A glutamate on a strand of the target, a bacterial DUF2958 domain-containing protein, holds its negative charge toward arginines from separate loops of a nanobody. Around it lie more acidic side chains, exposed backbone and small hydrophobic patches. The structures and binding effects described here are all computed, and would need experiments to confirm them.

Target sequence: MKLLTKEIEKKLPPLSTNDNKKPEDIQIIIKFFHAYSNWTWYAIEGEREGDDFVFYGYVRGCENELGHFSLSELEEIRIKGIGIERDMYFGKHSLAEAMAKRL

Starting nanobody sequence: QVQLVESGGALVQPGGSLRLSCAASGFTFSIDSMRWYRQAPGKEREWVAAIYRQVVVTTYEDSVKGRFTISRDDARNTVYLQMNSLKPEDTAVYYCAARERGRRLLMLPLEGIDHWGQGTQVTVSS

Predicted starting complex, target first:
Amino acid sequence: MKLLTKEIEKKLPPLSTNDNKKPEDIQIIIKFFHAYSNWTWYAIEGEREGDDFVFYGYVRGCENELGHFSLSELEEIRIKGIGIERDMYFGKHSLAEAMAKRL
Amino acid sequence: QVQLVESGGALVQPGGSLRLSCAASGFTFSIDSMRWYRQAPGKEREWVAAIYRQVVVTTYEDSVKGRFTISRDDARNTVYLQMNSLKPEDTAVYYCAARERGRRLLMLPLEGIDHWGQGTQVTVSS
């Protein structure tokens, strides 16, 4: 599946848009996940970087942390031959909800 | 260059409290997050807590949540770890760490830590 479409890209605010906001006031725009692991990426902002796209968001895995990750890096991930997927049915959720494990 | 210096490690009794400090110096404007890690003898270094500049967020490893609090004093370029209800299993060398703004995350276990302190010993024993 295509992880980033032009339609979804338009919804992402630029990097640093959410600076100084509380997690309850930050909207998650995209959820990426791996179907056969506990890895999930919640993107809150992003912008194009050359031929790539860089996101900032919350990454749930072995460590739960915020940071930058790129479209090309997500597209390269294969675990048991399975790539990363975008949640097509992801609703309107705050960063606070993801951090409280309610998603 | 960013330099991190931890202090405050001590011997404390179970149930006690301790506050660690991490003083940062150098080009600290480029730092996006300050973090605490710990390493018990014979074990891998593990993440404990993080505080972020880019968004107003703190995060904790599950076993310390509710007992430990990370905080920051920007005027002093210092990060603190308040440790309450200490247990013998909290015994470890505690390291301050920093990540640069824009540092990309990769899949675990690859953590992008750009700067480490020297560590401070915490021992919880009767």

Numbering runs sequentially along each chain and follows no antibody scheme. The glutamate is target Glu65, and the binder's arginines are Arg35 in CDR1 and Arg99 in CDR3, two of its three binding loops. The remaining loop, CDR2, lies against target Leu66 and the stretch from Asn18 to Ile26. Each variant is made from, and compared with, the best design so far, called the parent.

Q: What happens when the binder takes Val55 to Tyr in CDR2 together with Leu105 to Val in CDR3?

A: Predicted affinity rises, and this variant becomes the parent. Val55 rests on target Asn18 and Ile26; the larger tyrosine also reaches Asp19, Tyr56 and Leu66 and hydrogen-bonds to Glu45. Binder Val105 keeps the leucine's contacts with target Val59, Glu65 and Gly67 and its backbone hydrogen bond to His68. Nearby, binder Val56 loses its hold on the target. The tyrosine's reach may help, but neither substitution can be credited alone.

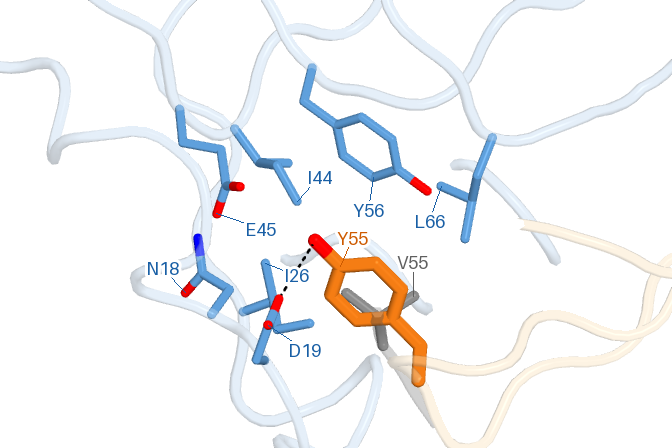
Val55 to Tyr, with the old side chain gray, the new one orange, and target residues including Asn18, Ile26, Glu45 and Tyr56 blue. Each close-up shows one of several predicted models, with close polar atoms joined by dashes; some don't hold up in repeat predictions, and the text doesn't count them.

Q: How does the binder fare with Arg35 to Leu in CDR1 and Val56 to Ile in CDR2?

A: Its predicted affinity falls, so the parent stays. Arg35 forms salt bridges with target Glu63 and Glu65, whereas leucine only grazes Glu65. Ile56 gains a contact with target Asn20, where the valine has no steady partner. Lost charge pairing is the likelier cause, though the substitutions come together.

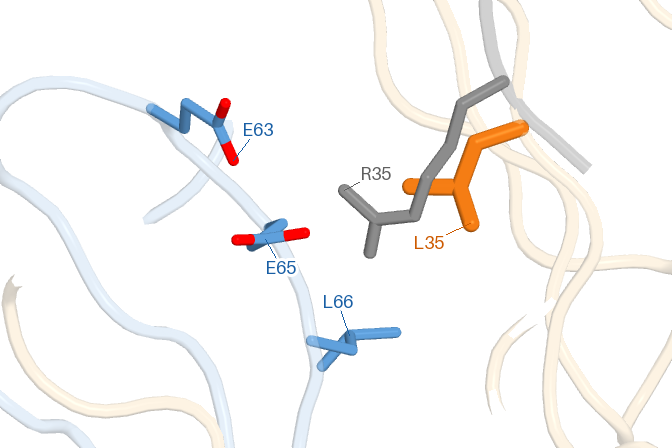
Arg35 to Leu, beside target Glu63, Glu65 and Leu66.

Q: Suppose we change binder Arg99 to Glu, in CDR3. What follows?

A: Predicted affinity falls, and the arginine is kept. Its salt bridge to target Glu65 disappears, and the glutamate finds no lasting contact. A shorter, negative side chain is presumably a poor match for a surface that is already acidic.

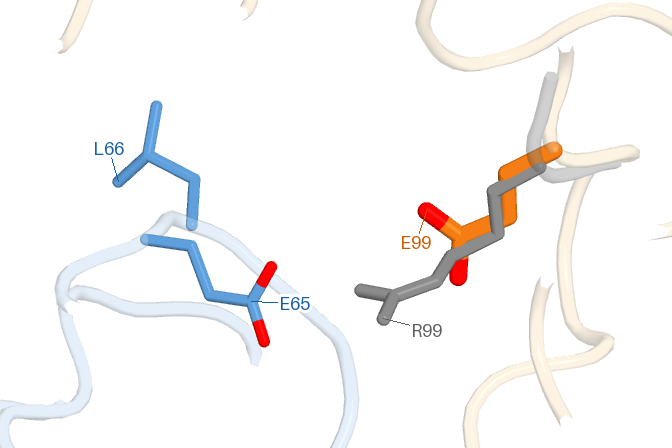
Arg99 to Glu, with target Glu65 and Leu66.

Q: What about Met107 to Gly, farther along CDR3?

A: Predicted affinity holds about level, and the parent is retained. Methionine lies on a hydrophobic patch of target Trp39, Ile77 and Ile79. Glycine gives that up but forms backbone hydrogen bonds with target Cys62 and Glu63, while binder Leu108 takes over the contact with Trp39. The loop seems to settle into another arrangement in which gains roughly offset losses.

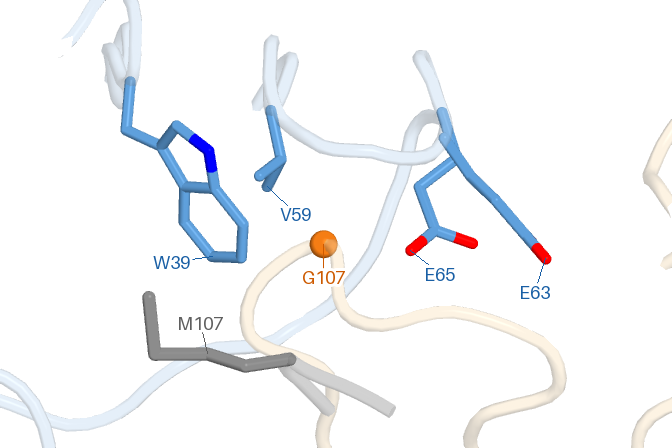
Met107 to Gly, with the old binder laid onto the new pose, near target Trp39, Val59, Glu63 and Glu65.

Q: What does Arg35 to Ile do in the binder's CDR1?

A: It makes predicted affinity fall, and is set aside. The salt bridges to target Glu63 and Glu65 give way to a faint touch on Glu65. Because this substitution stands alone, it supports the inference from the leucine variant: a hydrophobic side chain here leaves those acids short of a positive partner.

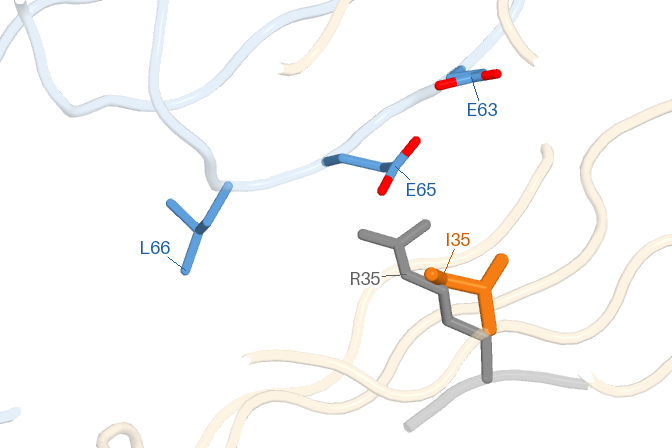
Arg35 to Ile, beside target Glu63, Glu65 and Leu66.

Q: Where does Arg104 to Lys, in CDR3, leave the binder?

A: Predicted affinity falls, so Arg104 remains. The arginine forms salt bridges with target Glu49 and Glu73, lies against His68 and hydrogen-bonds to Ser70. Lysine merely brushes target Asp52, His68, Ser70 and Glu73. Positive charge alone appears insufficient, probably because arginine's broad, flat guanidinium group can engage several neighbours at once in a way that lysine's amine cannot.

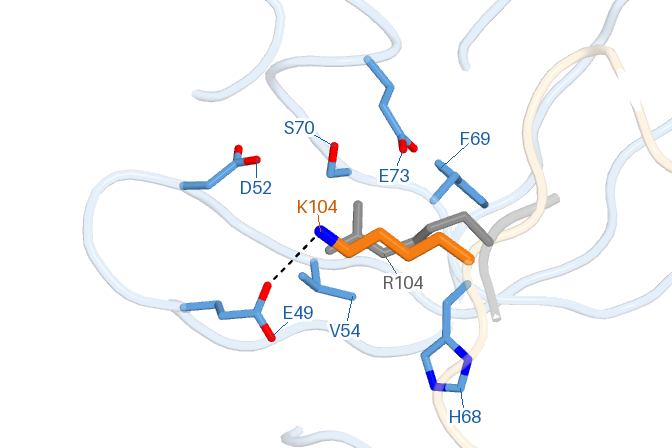
Arg104 to Lys, among target residues including Glu49, His68, Ser70 and Glu73.

Q: What comes of pairing Val57 to Ile in CDR2 with Pro109 to Trp in CDR3?

A: The result is a fall in predicted affinity, and neither is carried forward. Ile57 sits on the same target residues as the valine: Pro23, Leu66 and Met99. Pro109 touches target Cys62 and Glu63, while tryptophan keeps only Cys62. Replacing proline may disturb the loop, or isoleucine may crowd its patch; this variant cannot separate the two.

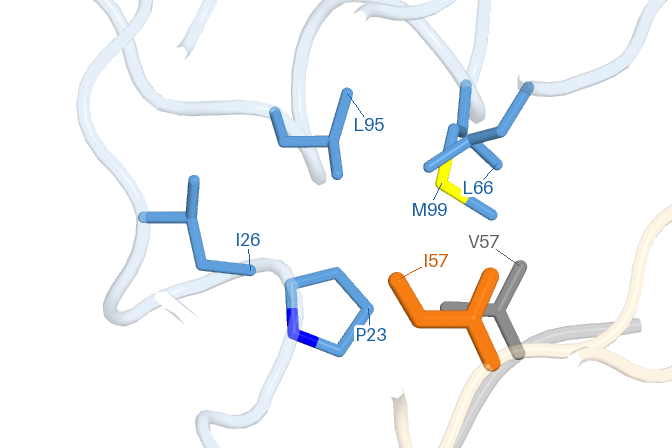
Val57 to Ile, with target residues including Pro23, Leu66 and Met99.

Q: How does Tyr52 to Asn, in the binder's CDR2, compare with the parent?

A: Predicted affinity falls, and the tyrosine stays. Tyr52 lies against target Glu65 and Leu66 and hydrogen-bonds to the Leu66 backbone. Asparagine still touches Leu66 and finds a hydrogen bond to target Tyr56, but loses Glu65 and the backbone bond. The small amide apparently cannot replace the ring's coverage of this strand. Binder Lys65 also ends up near target Lys101, a possible repulsion.

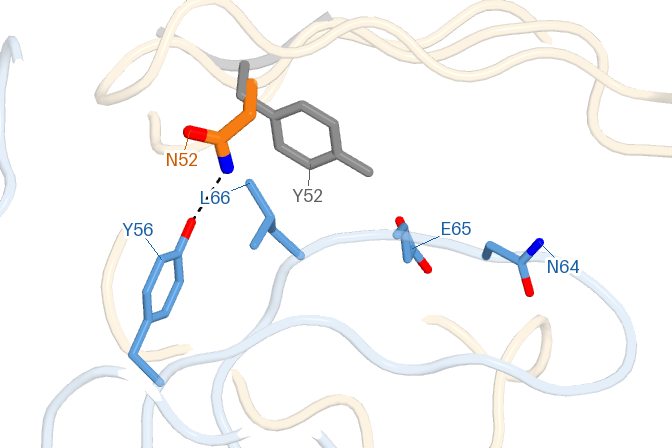
Tyr52 to Asn, with target Tyr56, Asn64, Glu65 and Leu66.

Q: And if CDR3 takes Leu106 to Met?

A: Predicted affinity rises, making this the new parent. Both leucine and methionine only skim target Trp39, and no contacts change elsewhere. Methionine is unbranched and more flexible, but the contacts do not explain the gain.

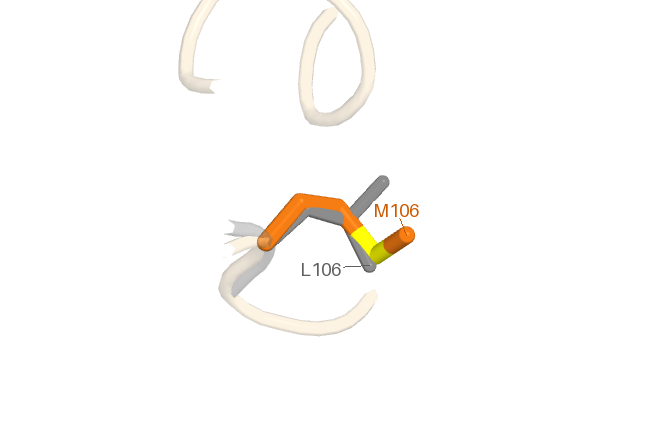
Leu106 to Met, with no target residue close enough to be drawn.

Q: What is the effect of Pro109 to Leu in the same loop?

A: Predicted affinity falls steeply, and the proline is kept. Leucine retains the contact with target Glu63 but loses Cys62, a small change for so large an effect. Proline's ring restricts the backbone, so it may hold CDR3 in a shape that suits the target. That would also fit the fall in the variant carrying tryptophan here.

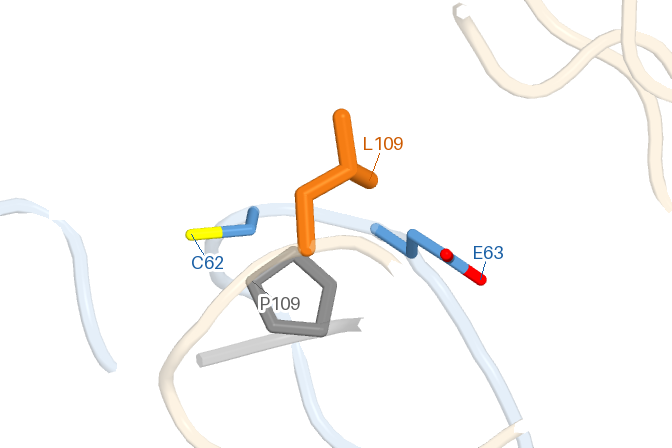
Pro109 to Leu, next to target Cys62 and Glu63.

Q: What should we expect from Tyr52 to Leu in CDR2?

A: Predicted affinity falls a long way, leaving the parent in place. The variant cannot be placed on the target with confidence, so its contacts are unknown. Leucine has neither an aromatic ring nor a hydroxyl, and plausibly cannot reproduce the tyrosine's packing and hydrogen bonding along target Glu65 and Leu66.

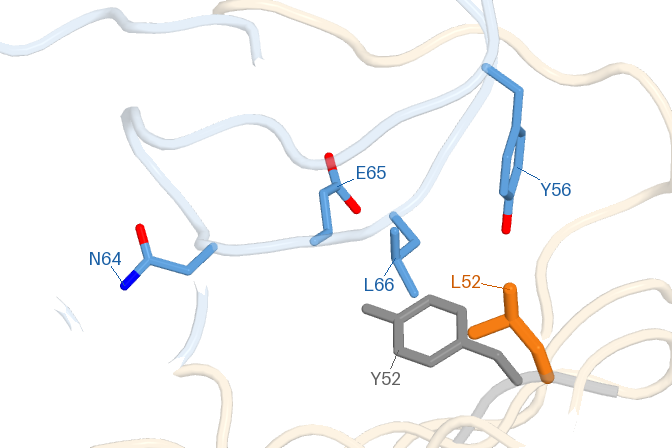
Tyr52 to Leu, shown with target Tyr56, Asn64, Glu65 and Leu66.

Q: How does the binder respond to Tyr55 to Gln, also in CDR2?

A: Its predicted affinity rises, and Gln55 passes into the new parent. Before the change, Tyr55 contacts target Asn18, Asp19, Ile26, Ile44, Tyr56 and Leu66 and hydrogen-bonds to Glu45. Glutamine touches much the same neighbourhood, but only lightly, so the contacts do not account for the rise. A slimmer polar side chain may simply be easier to accommodate in this partly polar region.

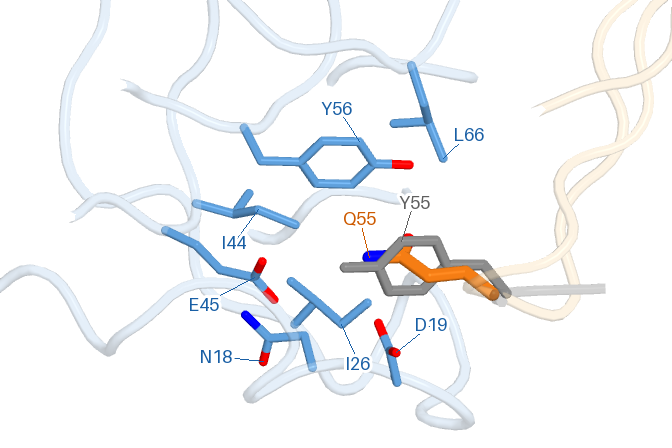
Tyr55 to Gln, among target residues including Asn18, Ile26, Glu45 and Tyr56.

Q: What happens with Tyr52 to Glu in that loop?

A: There is a large fall in predicted affinity, and the variant is dropped. Glutamate still touches target Leu66 but loses both the hydrogen bond to its backbone and the contact with Glu65. Negative charge near that acid may add a penalty. Since asparagine and leucine also lose ground, the shared cause is probably the missing ring and hydroxyl.

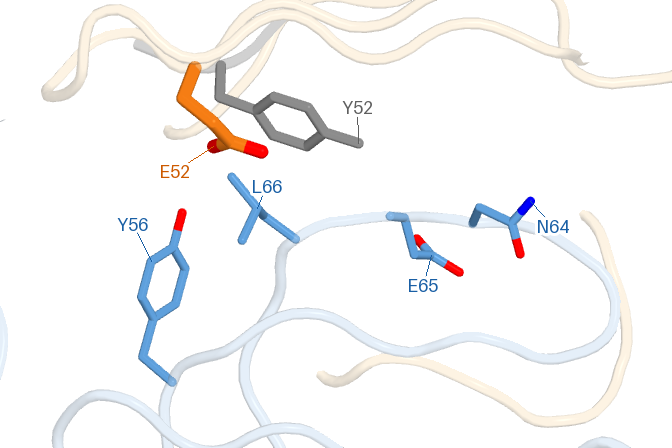
Tyr52 to Glu, near target Tyr56, Asn64, Glu65 and Leu66.

Q: Take Val56 to Ser in CDR2 with Arg99 to Thr in CDR3. How do they fare?

A: Predicted affinity falls sharply, so both are discarded. Binder position 56 only grazes target Pro23, whether valine or serine. Thr99 loses the salt bridge to target Glu65 and has no steady partner. Binder Arg103 now pairs with Glu65, which suggests a rearranged loop, and binder Lys65 comes close to the like-charged target Arg60. Losing Arg99 is the likely problem, given the glutamate variant at that position, but the serine may contribute.

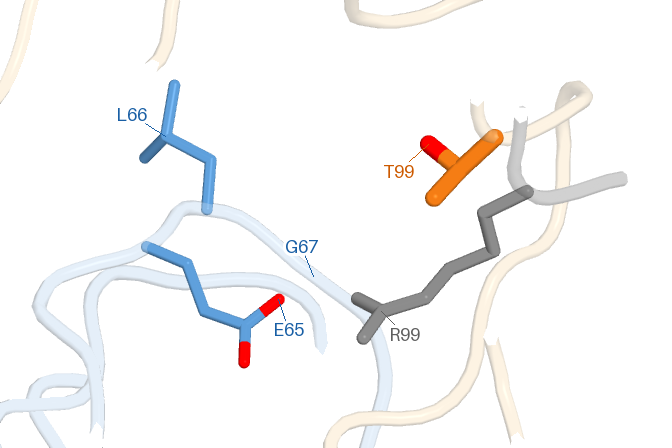
Arg99 to Thr, with target Glu65, Leu66 and Gly67.

Q: What does Gln54 to Ser do in CDR2?

A: Predicted affinity is about unchanged, and the parent stands. Glutamine rests on target Asp19, while the shorter serine just brushes Asp19 and Asn20. Binder Thr59 also loses its packing against target Asn64. These contacts seem to contribute little.

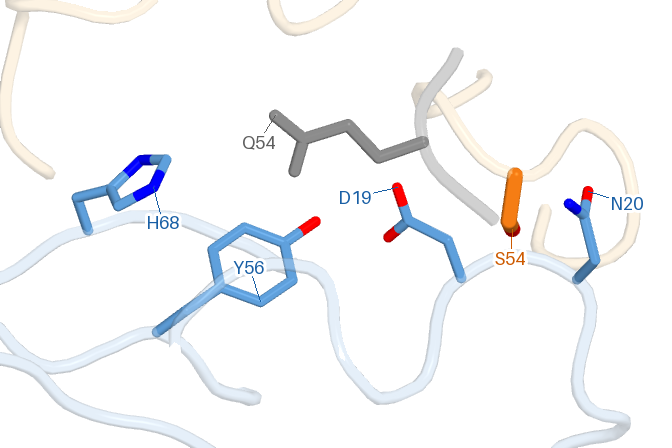
Gln54 to Ser, with target Asp19, Asn20, Tyr56 and His68.

Q: What about Arg101 to Lys in CDR3?

A: Predicted affinity hardly moves, and the substitution is not adopted. Either side chain makes only glancing contact with target His68. The same exchange is costly at binder position 104, presumably because that arginine has close partners and this one does not.

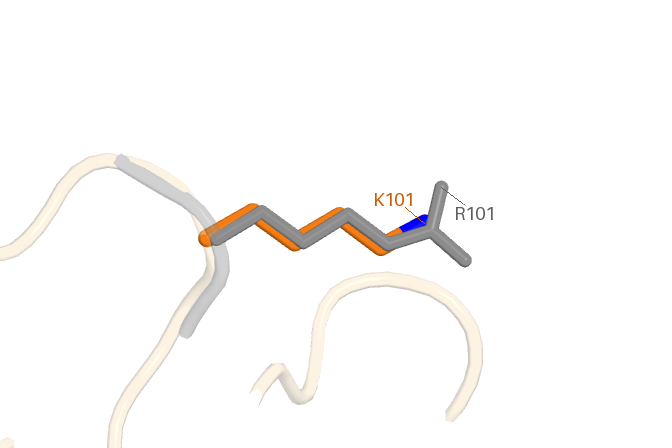
Arg101 to Lys, with no target residue near enough to be drawn.

The best design overall carries Val55 to Gln, Leu105 to Val and Leu106 to Met. Its predicted affinity is far above that of the start, and its interface is modelled with confidence.

Final nanobody sequence: QVQLVESGGALVQPGGSLRLSCAASGFTFSIDSMRWYRQAPGKEREWVAAIYRQQVVTTYEDSVKGRFTISRDDARNTVYLQMNSLKPEDTAVYYCAARERGRRVMMLPLEGIDHWGQGTQVTVSS

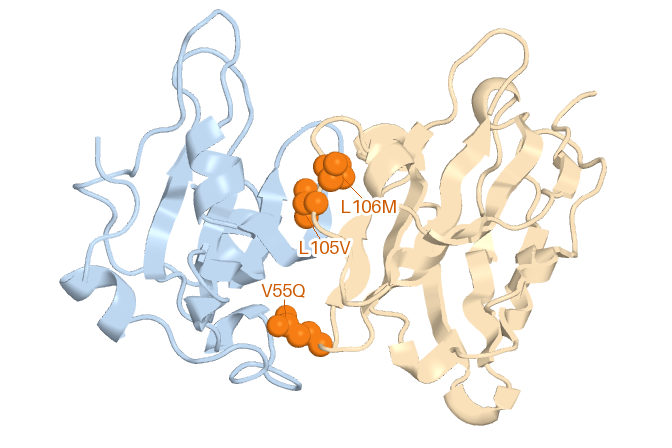
The whole final complex, with the target pale blue, the binder pale orange, and the side chains that differ from the start as orange spheres.

The predictions favor a binder that meets this target's acids with arginines: Arg35 facing target Glu63 and Glu65, Arg99 facing Glu65, and Arg104 between Glu49 and Glu73. They also favor tyrosine at binder position 52, lying along the strand and bonding to the backbone of target Leu66, and proline at binder position 109, against target Cys62 and Glu63.

Around that core, the predictions prefer glutamine to tyrosine at binder position 55 and methionine to leucine at 106, for reasons the contacts leave open. Valines at binder positions 57 and 105 supply compact hydrophobic packing, though neither position is varied alone, while 54, 101 and 107 tolerate the substitutions tried. The changes to avoid, by these estimates, are hydrophobic side chains at 35, an acid or probably any loss of positive charge at 99, lysine at 104, and giving up the tyrosine at 52 or the proline at 109.